# Side-chain replacements in a minibinder against a saposin B-type domain

The binder covered a largely helical, hydrophobic surface, bordered by loops and a few acidic residues, on the saposin B-type domain of sphingomyelin phosphodiesterase 2 from Caenorhabditis elegans. All structures and binding outcomes described here were computed, and none was measured in an experiment.

Target sequence: RKMSCLFCTFAVDGVQALIAQNSTDNEIAAFLVNLCDLFDVEQPHVCKNIIYAFKDEVVFVLERSVFTPEEICGAFIANCGHSD

Starting binder, 69 residues in three helices: NEFYHLVVIVIMSIIKVGIKEIVKKNPNLSKEELELIEEVLEEIEDFVENPYAPSEEFIKKVREIFALA

Co-folded model of the target and the binder:
């Protein structure tokens, strides 16, 4: 639970910060792709391909989102969205 | 391993939130558009439960939904 919430909120917060800095879509994808490399992911090419497949939609959502990282991650992670 | 599953959860959480916002902001979606959205939301739940490489068809359906925005 805490590991999944921390990982998800870190990733979402990181993308939101990059968007606030006017980063390109490719720079945002690189941040997420780097997460595949930082962790011992068994199939890193599959991990990276998921990110590339949905890059445009991820950026679209997070550019327009009024939700906190915890609220977004709470879509699948129980109790992630109520750390406050 | 467990970290691959975490990446899937991250991406699908963002996509799910985005689809729900599209539905909220588009109250006049057709029956066909709503059926596509429901199908894709089910596929998202299935993908999170049993993560594998997403099919090209799944990716295309998600793209079609976001084109409604």
């Amino acid at each position: 639970r805490k590991m999944s919430c921390l990982f998800c909120t870190f990733a979402v917060d990181g993308v939101q910060a990059l968007i606030a800095q006017n980063s390109t879509d490719n720079e945002i994808a690189a941040f997420l792709v780097n997460l595949c490399d930082l962790f011992d992911v068994e199939q890193p090419h599959v991990c990276k391909n998921i990110i590339y497949a949905f890059k445009d939609e991820v950026v679209f959502v997070l550019e327009r989102s009024v939700f906190t990282p915890e609220e977004i991650c709470g879509a699948f992670i129980a109790n992630c969205g109520h750390s406050d | 391993n467990e970290f691959y599953h975490l990446v899937v959860i991250v991406i699908m959480s963002i996509i799910k939130v985005g689809i729900k916002e599209i539905v909220k902001k588009n109250p006049n979606l057709s029956k066909e558009e709503l059926e596509l959205i429901e199908e894709v939301l089910e596929e998202i739940e299935d993908f999170v439960e049993n993560p594998y490489a997403p099919s090209e068809e799944f990716i295309k359906k998600v793209r079609e939904i976001f084109a409604l925005a």

Helix 1 of the binder supplied most of the starting interface, flanked by helices 2 and 3. A script chose the replacements. Each variant was built on and compared with the reference, meaning the best design up to that point.

## 1. F3V+I14V

In binder helix 1, Phe3 lay against target Phe39, and Ile14 sat among target Val12, Val58, Val61 and Leu62. With valine at both positions, predicted binding was essentially unchanged, and the starting design remained the reference. Both valines kept the old partners, with Val3 adding target Val41 and Val14 adding target Ile72. Smaller aliphatic side chains apparently preserved enough hydrophobic contact.

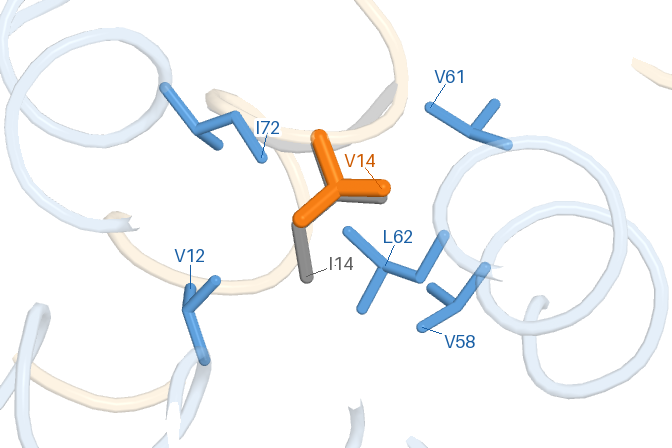
I14V is shown with target Val12, Val58, Val61, Leu62 and Ile72, with the old side chain gray, the new one orange and target residues blue. Only one of the repeated predictions is pictured each time, with dashes for its possible hydrogen bonds; the discussion ignores those that don't recur across predictions.

## 2. V7F+I9L+E45Q

Binder Val7 contacted target Phe7, Cys47 and Ile51, Ile9 met target Ile77, and Glu45 in helix 2 rested on target Phe76. The variant came out about level in the prediction and was not kept. The new ring additionally reached target Leu35, Cys36 and Val41, Leu9 retained its partner, and Gln45 only grazed Phe76. Position 7 seemed to have room for a ring, although the extra contacts brought no net gain.

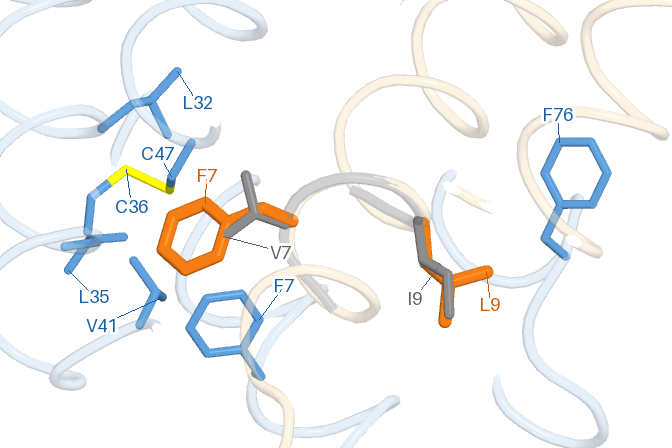
V7F and I9L appear with target residues including Phe7, Leu35, Cys36, Val41, Cys47 and Phe76.

## 3. N1M+I14Y+K16M

Binder Asn1 and Lys16 hydrogen-bonded to the target backbone at Asp40 and Ala75, respectively, while Ile14 occupied its aliphatic pocket. The modelled interaction became far weaker, and the variant was discarded. The methionines lost those hydrogen bonds, Tyr14 extended to target Val15 and Ile72, and binder Val7 and Val10 left target Phe7. A bulky ring with a polar hydroxyl may have displaced helix 1, though the lost bonds could also have mattered.

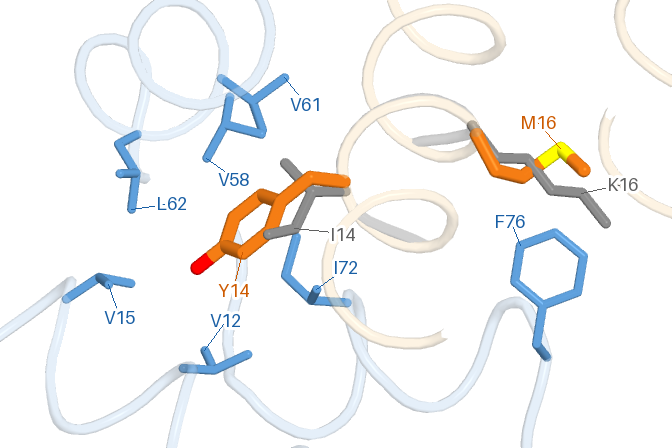
I14Y and K16M are drawn with target Val12, Val15, Val58, Val61, Leu62, Ile72 and Phe76.

## 4. M12I+I14F+F66L

Binder Ile14 was replaced along with Met12, which touched target Phe54, and Phe66 of helix 3, which covered target Glu57, Phe60 and Val61. The calculation strongly disfavored this combination, so the reference stood. Ile12 and Leu66 kept the old partners, but Phe14 lost target Val61 while reaching Val15 and Ile72, and binder Tyr4 left target Val46 and Cys47. Together with variant 3, this suggested that position 14 accommodated rings poorly even without a hydroxyl, although neither variant isolated the effect.

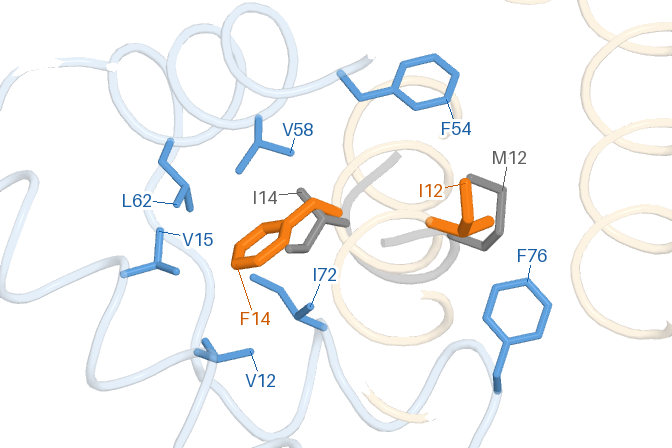
I14F and M12I are shown with target Val12, Val15, Phe54, Val58, Leu62, Ile72 and Phe76.

## 5. F3N+L6A+I9L

Along binder helix 1, Phe3 touched target Phe39, Leu6 touched target Ser4 and Phe7, and Ile9 touched target Ile77. Predicted binding was probably weaker, and the replacements were dropped. Asn3 hydrogen-bonded to the Phe39 backbone and Leu9 added target Phe76, but Ala6 no longer reached Ser4. The loss of nonpolar surface at positions 3 and 6 may have outweighed the gains.

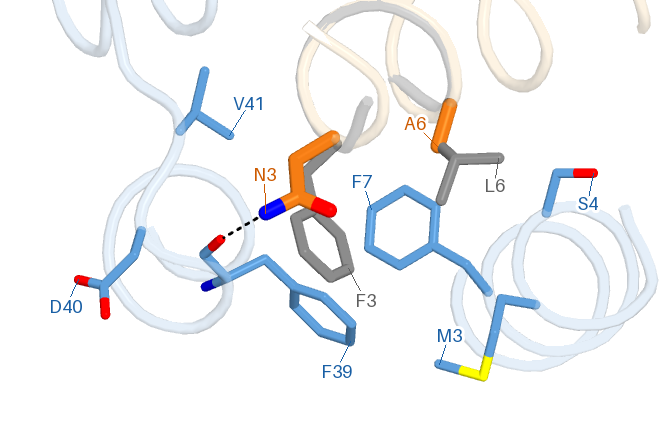
F3N and L6A appear beside target Met3, Ser4, Phe7, Phe39, Asp40 and Val41.

## 6. P54L+F66E

Pro54, in a binder loop, lay against target Phe54, and binder Phe66 spanned target Glu57, Phe60 and Val61. This variant came out behind in the prediction and was set aside. Leu54 still met Phe54, whereas Glu66 lost Phe60 and Val61 and placed its negative charge near Glu57. Charge repulsion and lost hydrophobic contact were plausible causes, though removing the proline may also have loosened the loop.

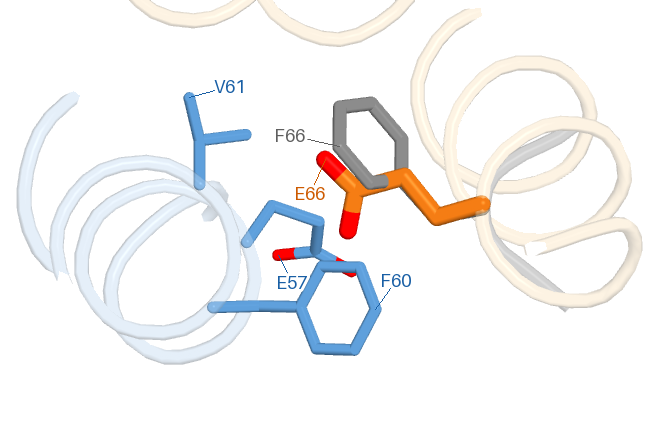
F66E is drawn with target Glu57, Phe60 and Val61.

## 7. S13Y+I59F

Binder Ser13 in helix 1 faced target Ile72, and Ile59 in helix 3 contacted target Ala53 and Phe54. By the model, the variant was less likely to bind, and it was not retained. Tyr13 met target Phe76 and Ile77 instead of Ile72, and Phe59 added target Ile50. Farther away, binder Phe3 lost target Phe39 and Tyr4 lost target Val46 and Cys47, suggesting that the added bulk shifted the binder.

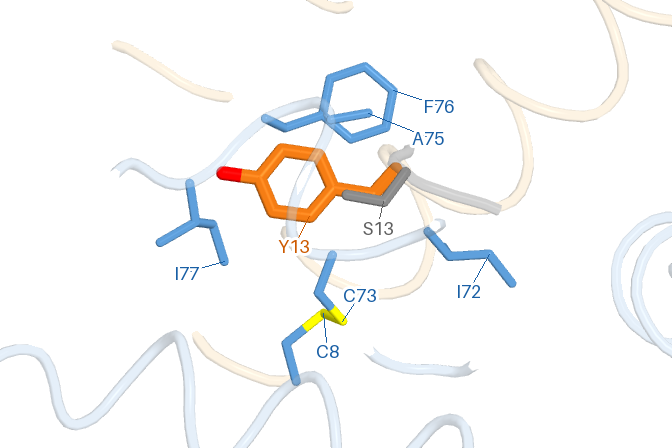
S13Y is shown with target Cys8, Ile72, Cys73, Ala75, Phe76 and Ile77.

## 8. Y4L+H5R

Early in helix 1, binder Tyr4 lay on target Val46, Cys47 and Ile50, while His5 had no consistent target partner. Predicted binding was stronger, and this variant became the reference. Leu4 exchanged Ile50 for target Val41, which binder Phe3 now also reached, and Arg5 made no lasting contact. Leucine may have suited this nonpolar patch, or arginine may have stabilized the helix, but their contributions were not separated.

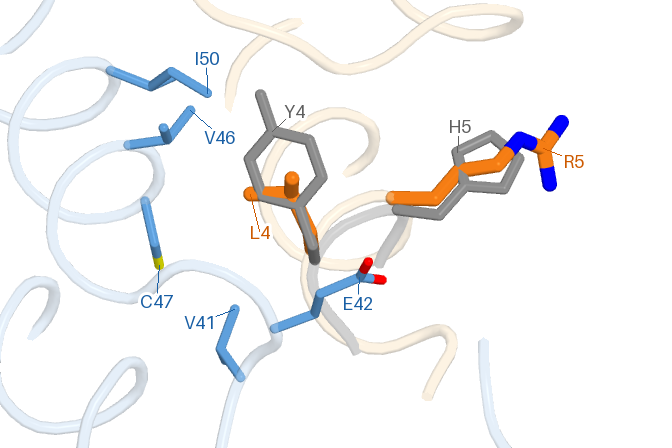
Y4L and H5R appear with target Val41, Glu42, Val46, Cys47 and Ile50.

## 9. L4F+E45K

Binder Leu4 touched target Val41, Val46 and Cys47, and Glu45 leaned on target Phe76. The calculation showed no clear preference, leaving the reference in place. Phe4 reached target Ile50 instead of Val41, much as tyrosine had, and Lys45 made only marginal contact with Phe76. Position 4 thus appeared to tolerate a ring, so ring removal alone was an unlikely explanation for variant 8.

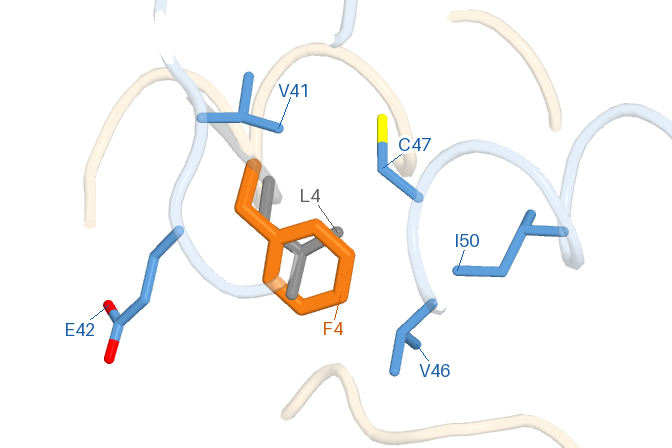
L4F is drawn with target Val41, Glu42, Val46, Cys47 and Ile50.

## 10. N1Y+V17M

In the reference, binder Asn1 hydrogen-bonded to the target backbone at Asp40 and Glu42, and Val17 in helix 1 contacted target Phe67 and Ile72. The modelled interaction weakened, and neither replacement was kept. Tyr1 touched Glu42 without those bonds. Met17 retained its partners, but neighboring Lys16 lost its bond to target Ala75, and binder Phe3 and Leu4 lost target Val41. Either larger side chain could have disturbed its neighbors.

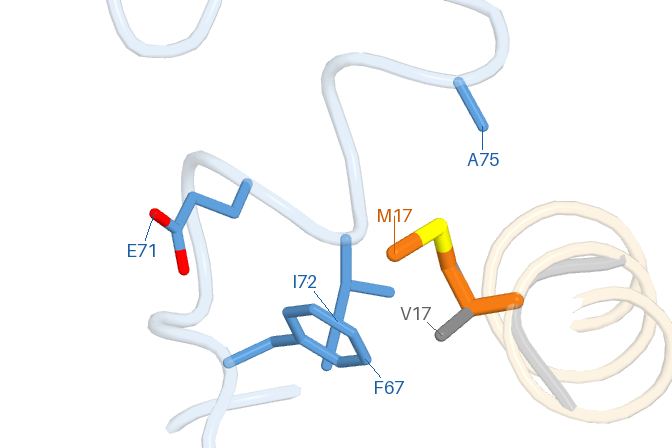
V17M is shown beside target Phe67, Glu71, Ile72 and Ala75.

## 11. L6M+Y52R+A53D

Binder Leu6 contacted target Ser4 and Phe7, while binder loop residues Tyr52 and Ala53 only brushed target Val46. The calculation favored the variant, and all three replacements were carried forward. Met6 added target Met3, Asp53 hydrogen-bonded to target Asn49, and Arg52 stayed peripheral. Binder Ile11 also gained target Ile50 and Ile51. Methionine's longer reach and the new polar bond at the rim may both have helped.

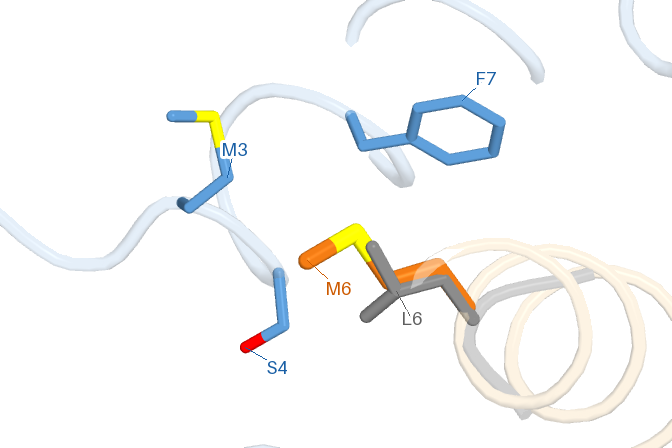
L6M appears with target Met3, Ser4 and Phe7.

## 12. N1S+I15L

Binder Asn1 now bonded to the backbone of target Glu42, and Ile15 in helix 1 touched target Glu57. The pair came out slightly ahead in the prediction and entered the reference. Ser1 scarcely contacted Glu42, while Leu15 lay against target Phe54. An aromatic partner probably suited an aliphatic side chain better than glutamate did, perhaps offsetting the lost hydrogen bond.

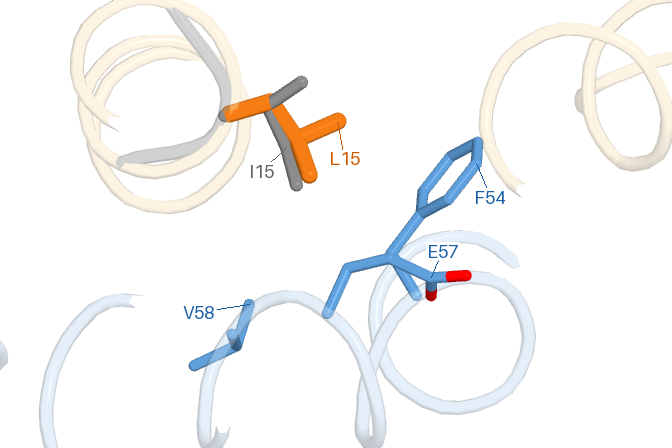
I15L is drawn with target Phe54, Glu57 and Val58.

## 13. I11T+R63K

Binder Ile11 sat among target Ile50, Ile51, Phe54 and Val58, whereas Arg63 in helix 3 hardly reached target Glu57. Predicted binding stayed about the same, and the reference was retained. Thr11 kept only Ile50 and Phe54, but Lys63 formed a salt bridge with Glu57 and a hydrogen bond to the backbone of target Ala53. A polar gain may have balanced a hydrophobic loss.

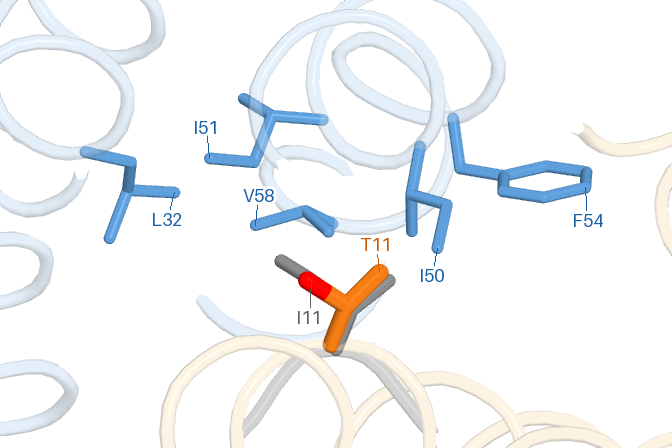
I11T is shown with target Leu32, Ile50, Ile51, Phe54 and Val58.

## 14. F3Q+V10I

Binder Phe3 contacted target Phe7, Phe39 and Val41, and Val10 faced target Phe7, Cys8 and Ala11. The model made this variant slightly less likely to bind, and it was dropped. Gln3 kept only Val41, Ile10 found no new partner, and binder Met6 lost target Met3. Lost aromatic contact at position 3 could explain the small decline, as could crowding at position 10.

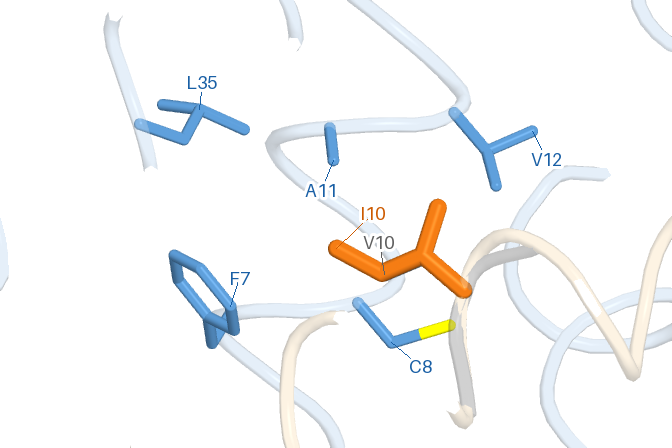
V10I appears with target Phe7, Cys8, Ala11, Val12 and Leu35.

## 15. L4I+L15I

Binder Leu4 touched target Gln43, Val46 and Cys47 and bonded through its backbone to target Glu42, while Leu15 rested on target Phe54. With both changed to isoleucine, predicted binding was weaker, so the leucines stayed. Ile4 lost Gln43 and the hydrogen bond, and Ile15 returned to target Glu57. Branching next to the backbone may have fitted these helical sites less well, consistent with variant 12.

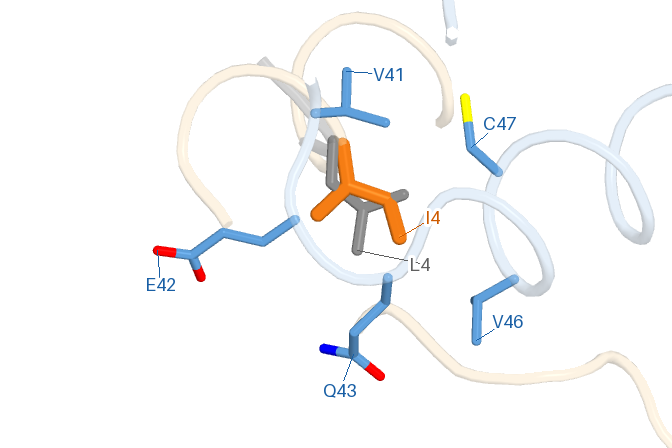
L4I is drawn with target Val41, Glu42, Gln43, Val46 and Cys47.

## 16. F3I+R5N

Binder Phe3 lay among target Phe7, Phe39 and Val41, and Arg5 lacked a stable target contact. The variant was slightly disfavored by the calculation and was not adopted. Ile3 only skimmed Phe39, the backbones of binder Asn5 and Met6 bonded to target Asp40, and Leu4 left target Gln43, Val46 and Cys47. The start of helix 1 appeared to have shifted, with the new bonds perhaps compensating in part.

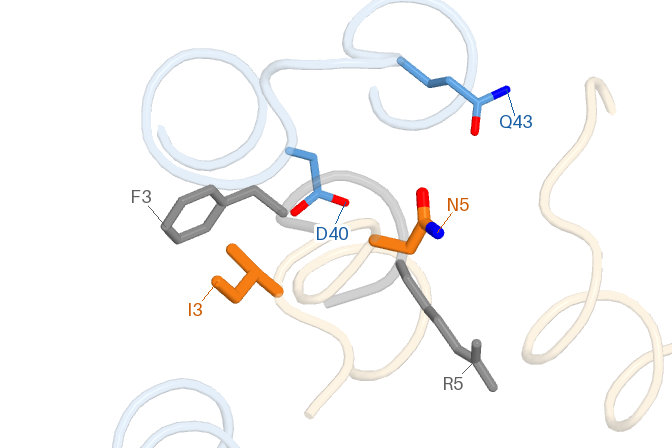
F3I and R5N are shown with target Asp40 and Gln43, with the old binder superimposed on the new pose.

## The final design and the target's preferences

The best design was variant 12, carrying N1S+Y4L+H5R+L6M+I15L+Y52R+A53D. Its predicted binding was far stronger than that of the starting design, and its interface was modelled with confidence.

Final binder: SEFLRMVVIVIMSILKVGIKEIVKKNPNLSKEELELIEEVLEEIEDFVENPRDPSEEFIKKVREIFALA

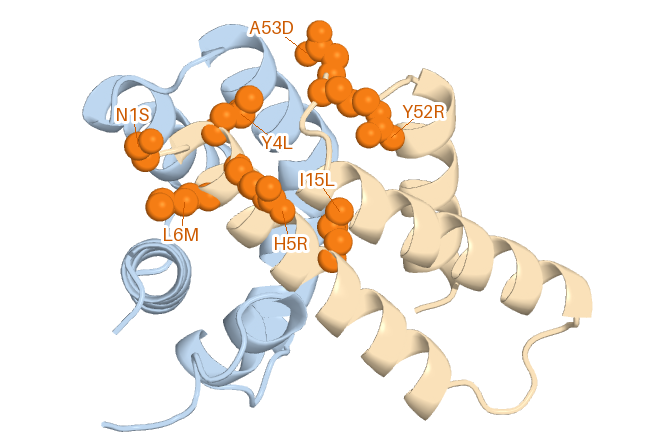
The whole final complex is shown with the target pale blue, the binder pale orange and the side chains that differ from the start as orange spheres.

The predictions favored a hydrophobic face on binder helix 1, with Val7, Val10, Ile11 and Ile14 against the target helices. Binder Met12, Leu15, Pro54 and helix 3 surrounded target Phe54, while Lys16 and helix 2 covered target Phe76. Hydrogen bonds joined binder Lys16 to the backbone of target Ala75, and binder Asp53 to target Asn49.

Because replacements always came in groups, preferences at single positions remained inferences. On the binder, the calculation favored leucine or phenylalanine at position 4, methionine at 6, isoleucine or valine at 14, leucine at 15, a hydrogen-bonding aspartate at 53 and a hydrophobic residue at 66. Phenylalanine suited position 3, where valine was also tolerated. The features to avoid, by these predictions, were polar amides at position 3, isoleucine at 4 and 15 together, a bulky residue at 13, a negative charge beside target Glu57 and, above all, an aromatic ring at position 14.